Side-chain edits to a nanobody against a Flavobacterium IPExxxVDY family protein

Target sequence: MKNLFRQKRTTVNTIELIDYPSNSLGFHLGQYLFKKGFNPCTILEKEDIYRLLITKDTSVKEQFGMYFYLFGNGDASFDTLSEMLVGLLAYPFDIKHFCNQYKAGKNALRFYDLDHYKMLHLPLDRIKDTFLIR

Starting nanobody (VHH) sequence: QVQLQESGGGLVQAGGSLRLSCVASGRSISTDLTVWFRQAPGKERKFVAAIWGGSTDYAESVKGRFTISRDNAKNTVHLQMNSLKPEDTAVYYCHSVDFDRREKYWGKGTQVTVSS

The predicted pose of the binder on its target:
Amino acid sequence: MKNLFRQKRTTVNTIELIDYPSNSLGFHLGQYLFKKGFNPCTILEKEDIYRLLITKDTSVKEQFGMYFYLFGNGDASFDTLSEMLVGLLAYPFDIKHFCNQYKAGKNALRFYDLDHYKMLHLPLDRIKDTFLIR
Amino acid sequence: QVQLQESGGGLVQAGGSLRLSCVASGRSISTDLTVWFRQAPGKERKFVAAIWGGSTDYAESVKGRFTISRDNAKNTVHLQMNSLKPEDTAVYYCHSVDFDRREKYWGKGTQVTVSS
């Protein structure tokens, strides 16, 4: 019963990322995650992929901005909307930044709901160009 | 250009110990992520142990039996393998990753065979 909501083949250890081509999403994720904190056996999470694609640094403000970006890209989930509200309450003087993130997400092609684990081998610059990220 | 050379493999009885070494040349790998992988015949290559800076980690199947360590003075990474089992039989590969340079290097591997 406790495995009812698990999806097969969605788990990638961070150590597996070093096997990807050096210009790929996977290798850049590895660099990002290891610089954030060494843990080669941690499971790659979907939010880490979004952080690499969307954010400019690891600050809490950028993480909230990421949800405004995802909302602009089409993610109207409860989790996204909840995080946007928390961001507005935590950073009320940064509304312009959040609006800019929303606009950037709206101008990007829809990618938030893709299976990014199947894209780990692809060049990062190509992914960003294809979806107009940034 | 970095070259990696593994040594210390061989034939050992179950319950025995081996110490593998991965000696690097060409530049210091003291800041690299260094990983031991192993590959049994007909199987996929599998993670064994990793070291980066002062941090280490291990595959669940080898925790408590294997220890990875680094000797920066000799530009060498070691894998101490204790309480060896027949299922540890594989070619062991040393892999070094420099994220800043986006460079990856493999050793040629060393055979470890554990007999009953």

The site on the target, an IPExxxVDY family protein, combines helices and loops. The helices supply hydrophobic Ile15, Ile18, Phe27 and Phe34, alongside Asp19, His28, Gly30, Gln31 and Lys35. The loops supply Tyr20 through Asn23, and Phe38, Pro40 and Cys41. The binder meets them with its three CDR loops and part of its framework.

The structures here are computed, not measured, so every effect on binding is a prediction. Numbering is sequential along each chain and follows no antibody scheme. Each variant edits the template, meaning the best binder so far, and is compared with it.

In the starting binder's CDR2, Trp52 lies against the target's Phe34 and Phe38, while Tyr58 grazes its Cys41. Are W52F and Y58W likely to make the binder stickier?

Result: Yes, likely stickier, and this variant becomes the template. Phe52 keeps both aromatic partners and adds the target's Lys35, while Trp58 stays peripheral. The binder's His95 also gains a hydrogen bond to the target's Asp19. The smaller ring at 52 may fit more neatly, but neither edit can be credited alone.

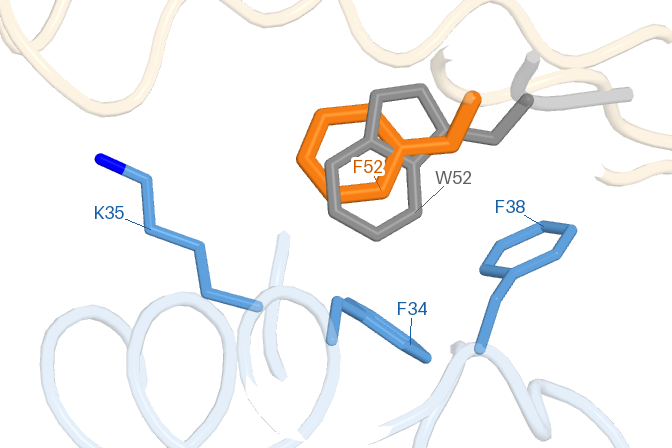
W52F beside target Phe34, Lys35 and Phe38, with the old side chain gray, the new one orange and target residues blue. Only one of the repeated predictions is pictured each time, with dashes for its possible hydrogen bonds; the text goes by what most predictions agree on, which may be fewer bonds.

Asp57, also in CDR2, rests against the target's Pro40. How does predicted binding shift, if at all, with D57V?

Result: It shifts downward, so the template stands. Val57 touches the target's Phe38 as well as Pro40, while the binder's Val35 loses the target's Ile15. Added hydrophobic contact is no guarantee of improvement, and a branched side chain may suit this stretch of loop poorly.

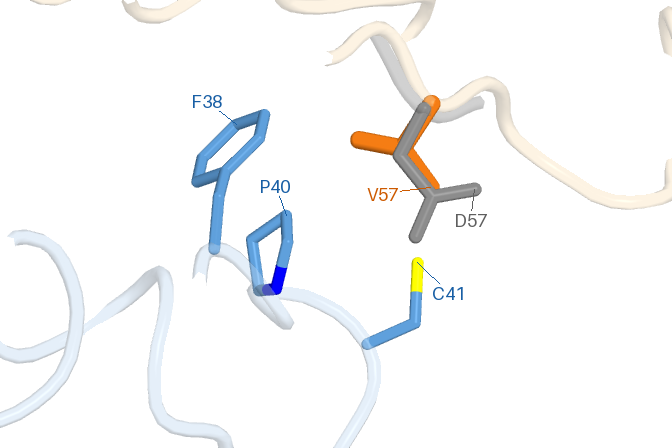
D57V near target Phe38, Pro40 and Cys41.

Phe99 in CDR3 nestles among the target's Ile18, Phe27, Gly30, Gln31 and Phe34. Would F99L, together with D57P beside the target's Pro40, make the binder better?

Result: Probably not; it looks worse. Pro57 touches Phe38 and Pro40, but Leu99 keeps only Gln31, through packing and a backbone hydrogen bond. The binder's His95 and Arg102 lose their hydrogen bonds to the target's Asp19 and His28, though Arg102 gains contacts elsewhere. Leucine probably underfills the ring's space, and proline may add its own cost.

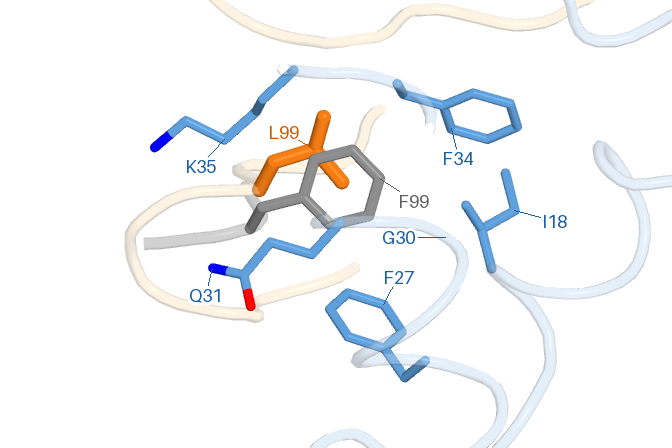
F99L among target Ile18, Phe27, Gly30, Gln31, Phe34 and Lys35.

The template still has Asp57 against the target's Pro40 and Trp58 skimming its Cys41. Are D57G and W58L likely to make it stickier?

Result: Yes, likely stickier, and both edits enter the template. Gly57 only brushes Phe38 and Pro40, and Leu58 hardly reaches Cys41. The binder's Val35 and Phe47 lose the target's Ile15 and Cys41, respectively, so contacts do not explain the gain. Glycine might let CDR2 relax, though its effect is not separated from leucine's.

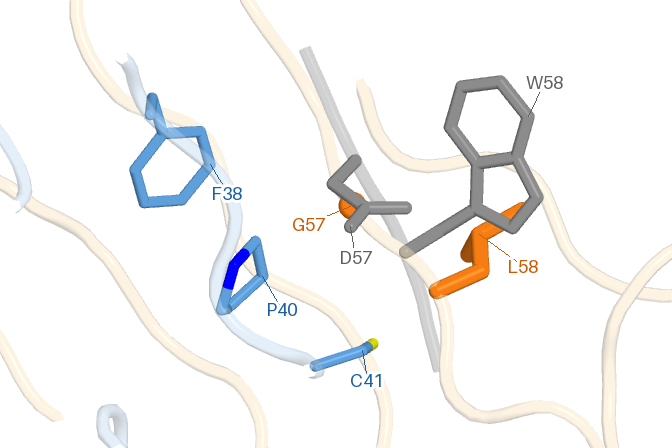
D57G and W58L near target Phe38, Pro40 and Cys41.

In CDR3, Asp100 forms a salt bridge with the target's Lys35. The binder's Lys104 hydrogen-bonds to the target backbone at Ile18 and Tyr20 and leans on Phe27. How does modelled binding shift with D100S and K104P?

Result: It shifts sharply downward. Neither new residue holds a lasting contact with the target. Lysine's amino group suits the backbone carbonyls exposed where a helix ends, whereas proline cannot donate a hydrogen bond and may distort CDR3. The lost salt bridge could also contribute.

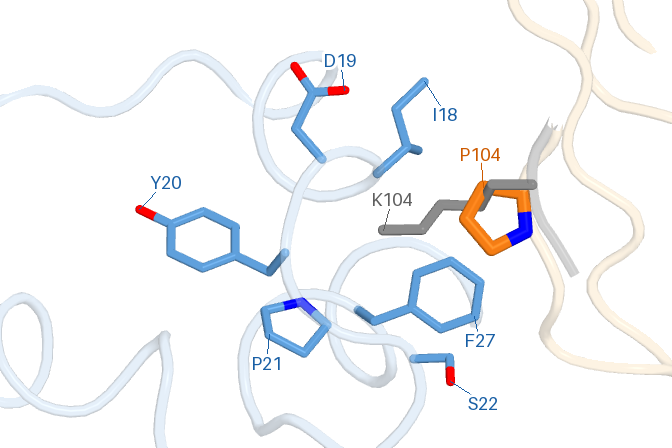
K104P beside target Ile18 through Ser22 and Phe27.

Val97 in CDR3 touches the target's Ile18 and Phe27, partners it shares with the binder's Phe99. Would V97T and F99N make the binder better?

Result: Probably not; it looks far worse. The modelling finds no reliable placement on the target, so new contacts cannot be read. Both edits bring polar groups to a hydrophobic patch, where they would probably shed water without finding replacement partners.

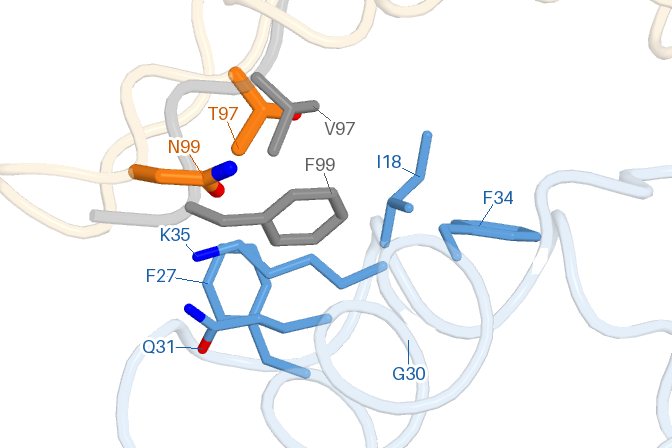
V97T and F99N, overlaid on the template's pose, with target Ile18, Phe27, Gly30, Gln31, Phe34 and Lys35.

Leu33 in CDR1 sits against the target's Ile18, Phe34 and Phe38. Is L33W likely to make the binder stickier?

Result: No, likely much less sticky, with no trustworthy bound arrangement. Tryptophan is hydrophobic too, but its rigid double ring is probably too large for the space between these side chains.

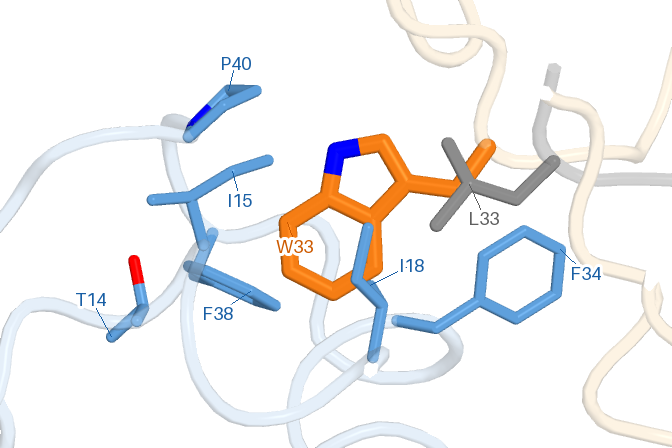
L33W with target Thr14, Ile15, Ile18, Phe34, Phe38 and Pro40.

The template retains Leu33 in that hydrophobic cluster and Asp100 paired with the target's Lys35. How does predicted binding shift with L33V and D100G?

Result: It shifts far downward. Val33 reaches only the target's Phe34, and Gly100 just skims its Gln31. Nearby packing rearranges, with the binder's Phe52 losing the target's Lys35. Valine seems too short to span the cluster, although the glycine may share the blame.

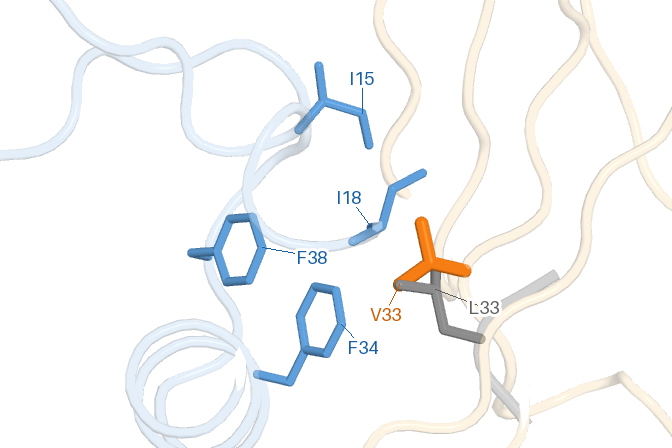
L33V with target Ile15, Ile18, Phe34 and Phe38.

The binder's Lys104 combines hydrogen bonds to the target backbone with packing against the target's Phe27. Would K104W make the binder better?

Result: Probably not; it looks worse. Trp104 spreads across the target's Tyr20, Pro21, Ser22 and Phe27, but the hydrogen bonds disappear, as does the one from the binder's Arg102 backbone to Ser22. Broader packing apparently cannot replace well-placed polar contacts here.

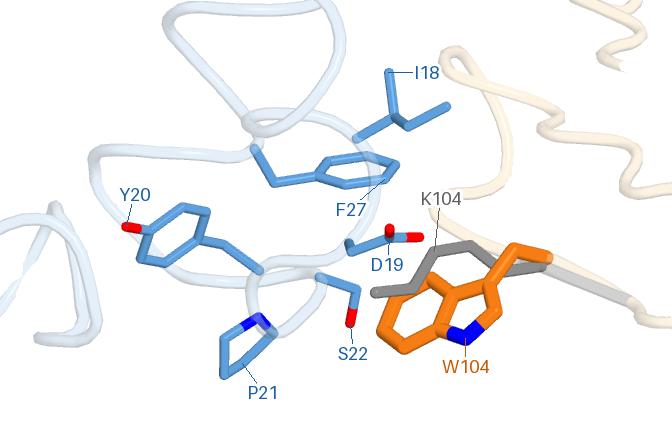
K104W beside target Ile18 through Ser22 and Phe27.

The binder's Asp100 offers a negative charge to the target's Lys35. Is D100Q likely to make the binder stickier?

Result: No, likely about unchanged, and the template keeps aspartate. Gln100 makes no persistent contact, so the salt bridge appears dispensable, perhaps because water competes for both charges. This points toward K104P and L33V in the earlier paired losses, though serine or glycine need not behave like glutamine.

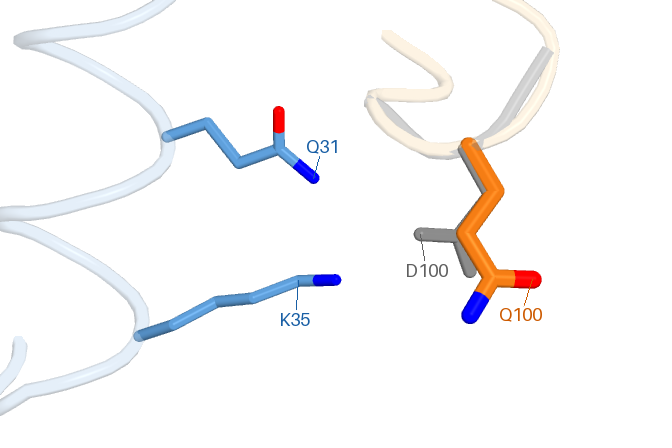
D100Q near target Gln31 and Lys35.

In CDR2, Ser55 touches the target's Phe38, and Leu58 is at the fringe of its Cys41. How does expected binding shift with S55N and L58F?

Result: It shifts downward. Both new residues keep much the same contacts. Elsewhere the binder's Phe52 loses the target's Lys35, while its Val35 regains the target's Ile15. The larger side chains may nudge CDR2, but the contacts offer no clear explanation.

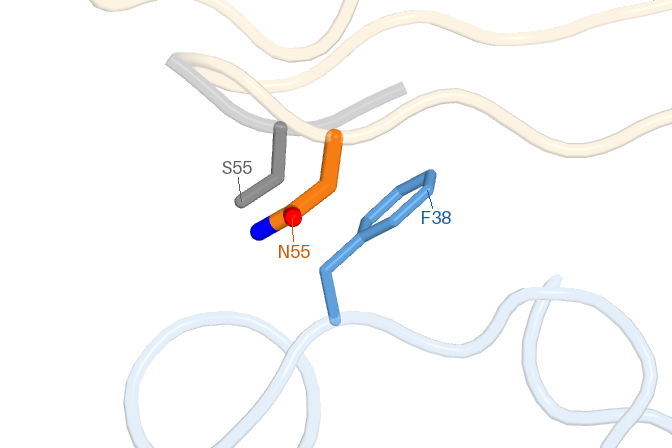
S55N beside target Phe38.

The binder's Leu33 bridges the target's Ile18, Phe34 and Phe38, and Thr56 in CDR2 lightly touches that same Phe38. Would L33Y and T56I make the binder better?

Result: Probably not; it looks far worse, and the model cannot settle on a bound position. Crowding by tyrosine would match the result with tryptophan at 33, although an effect of Ile56 cannot be excluded.

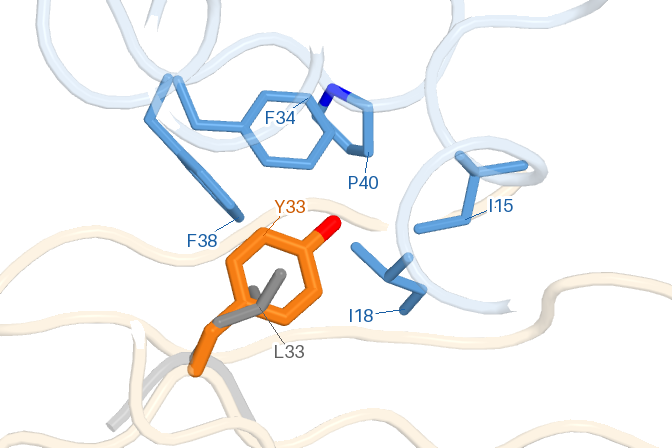
L33Y with target Ile15, Ile18, Phe34, Phe38 and Pro40.

The binder's Phe99 lies over the target's Gly30, flanked by Ile18, Phe27, Gln31 and Phe34. Is F99K likely to make the binder stickier?

Result: No, likely far less sticky, with no dependable docking. This single edit shows how much the prediction rests on position 99. Having no side chain, Gly30 probably leaves a hollow that suits a flat ring, whereas lysine would bury a charge there.

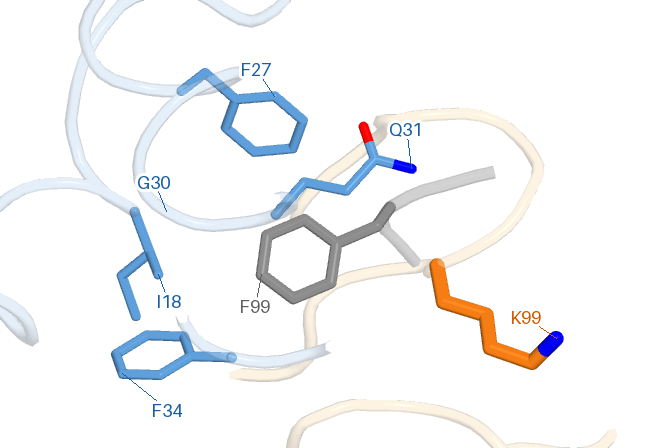
F99K, overlaid on the template's pose, with target Ile18, Phe27, Gly30, Gln31 and Phe34.

The binder's Val97 fits against the target's Ile18 and Phe27. How does computed binding shift with V97Y?

Result: It shifts steeply downward. Tyr97 keeps Ile18 but loses Phe27, and the binder's Phe37 and His95 both lose contact with Ile18. The bulky ring probably props apart surfaces that compact valine lets meet.

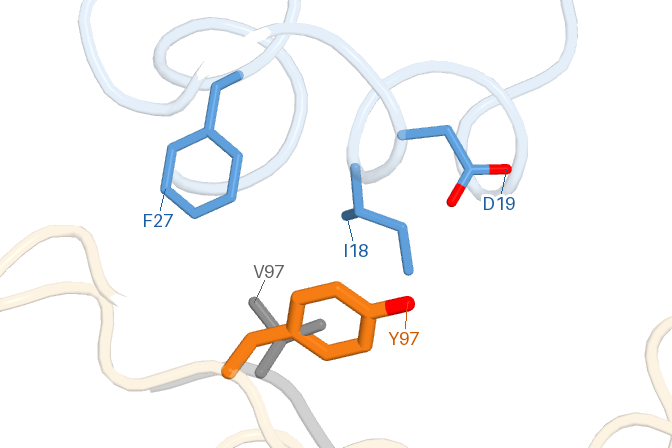
V97Y near target Ile18, Asp19 and Phe27.

Leucine still occupies binder position 33, against the target's Ile18, Phe34 and Phe38. Would L33M make the binder better?

Result: Probably, yes, and this variant becomes the template. Met33 keeps all those partners. The binder's Val35 and Ala50 gain the target's Ile15 and Pro40, respectively, while its Phe37 loses Ile18. Unbranched, flexible methionine plausibly follows a space that valine underfills and aromatic rings crowd.

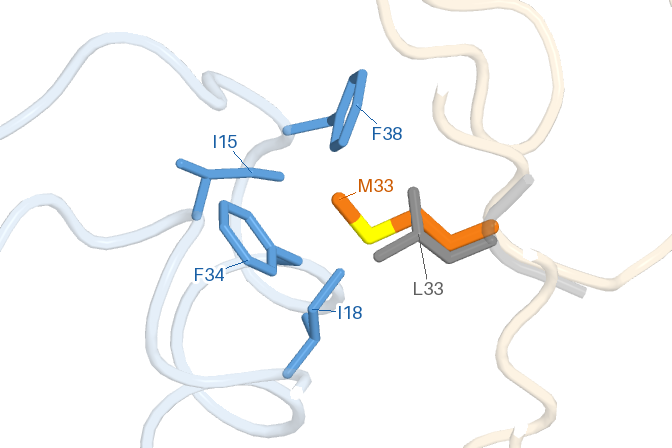
L33M with target Ile15, Ile18, Phe34 and Phe38.

In this template, Phe99 still fills the hollow by the target's Phe27 and Phe34, and Asp100 pairs with the target's Lys35. Are F99N and D100T likely to make it stickier?

Result: No, likely much less sticky, and no convincing complex emerges. Since glutamine is tolerated at 100 and every variant replacing Phe99 fares worse, the small, polar asparagine is the likelier cause.

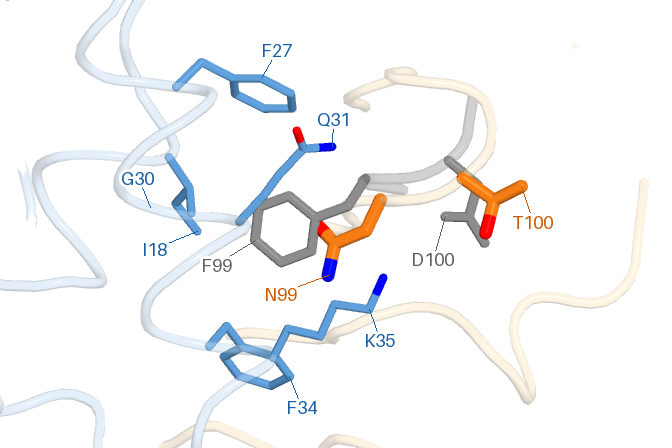
F99N and D100T with target Ile18, Phe27, Gly30, Gln31, Phe34 and Lys35.

The binder's Phe52 touches the target's Phe34, Lys35 and Phe38. Its Lys104 rests on the target's Phe27 and now hydrogen-bonds to the backbone of Ile18, Asp19 and Tyr20. How does predicted binding shift with F52W and K104A?

Result: It shifts strongly downward. Trp52 keeps the same partners, though the binder's Ala50 loses Phe38. Ala104 has no stable contact with the target. Losing lysine's hydrogen bonds is probably the main cost, in line with the other replacements at 104, but tryptophan may contribute.

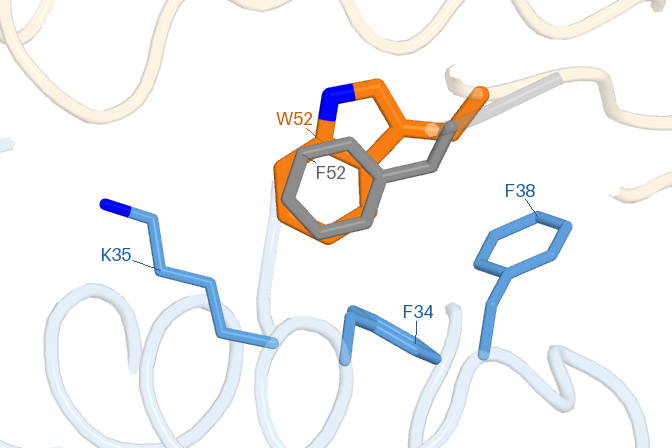
F52W beside target Phe34, Lys35 and Phe38.

The best design overall carries L33M, W52F, D57G and Y58L relative to the start. It is predicted to bind far better than the starting nanobody, with a confidently modelled interface.

Final sequence: QVQLQESGGGLVQAGGSLRLSCVASGRSISTDMTVWFRQAPGKERKFVAAIFGGSTGLAESVKGRFTISRDNAKNTVHLQMNSLKPEDTAVYYCHSVDFDRREKYWGKGTQVTVSS

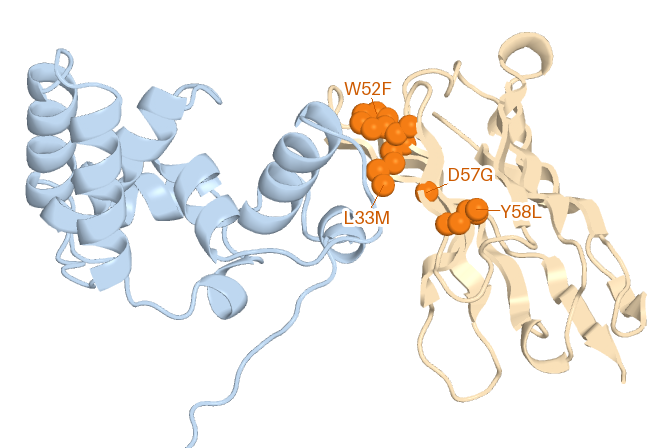
The final complex, with the target pale blue, the binder pale orange and side chains that differ from the start as orange spheres.

For this target, the predictions favor closely fitted hydrophobic side chains around its Ile18, Phe27, Phe34 and Phe38. On the binder, that means flexible methionine at 33, compact valine at 97 and phenylalanine at 99. They also favor lysine at 104 to hydrogen-bond with the target backbone from Ile18 to Tyr20. The binder's His95 and Arg102 add modelled polar contacts with the target's Asp19, Ser22 and His28, though neither is edited here.

In CDR2, the predictions favor Phe52, Gly57 and Leu58, each supported only by paired edits, while the salt bridge from Asp100 looks optional. They argue against aromatic bulk at 33 or 97, shortening 33, small or polar replacements for Phe99, valine at 57, and trading Lys104's hydrogen bonds for extra packing.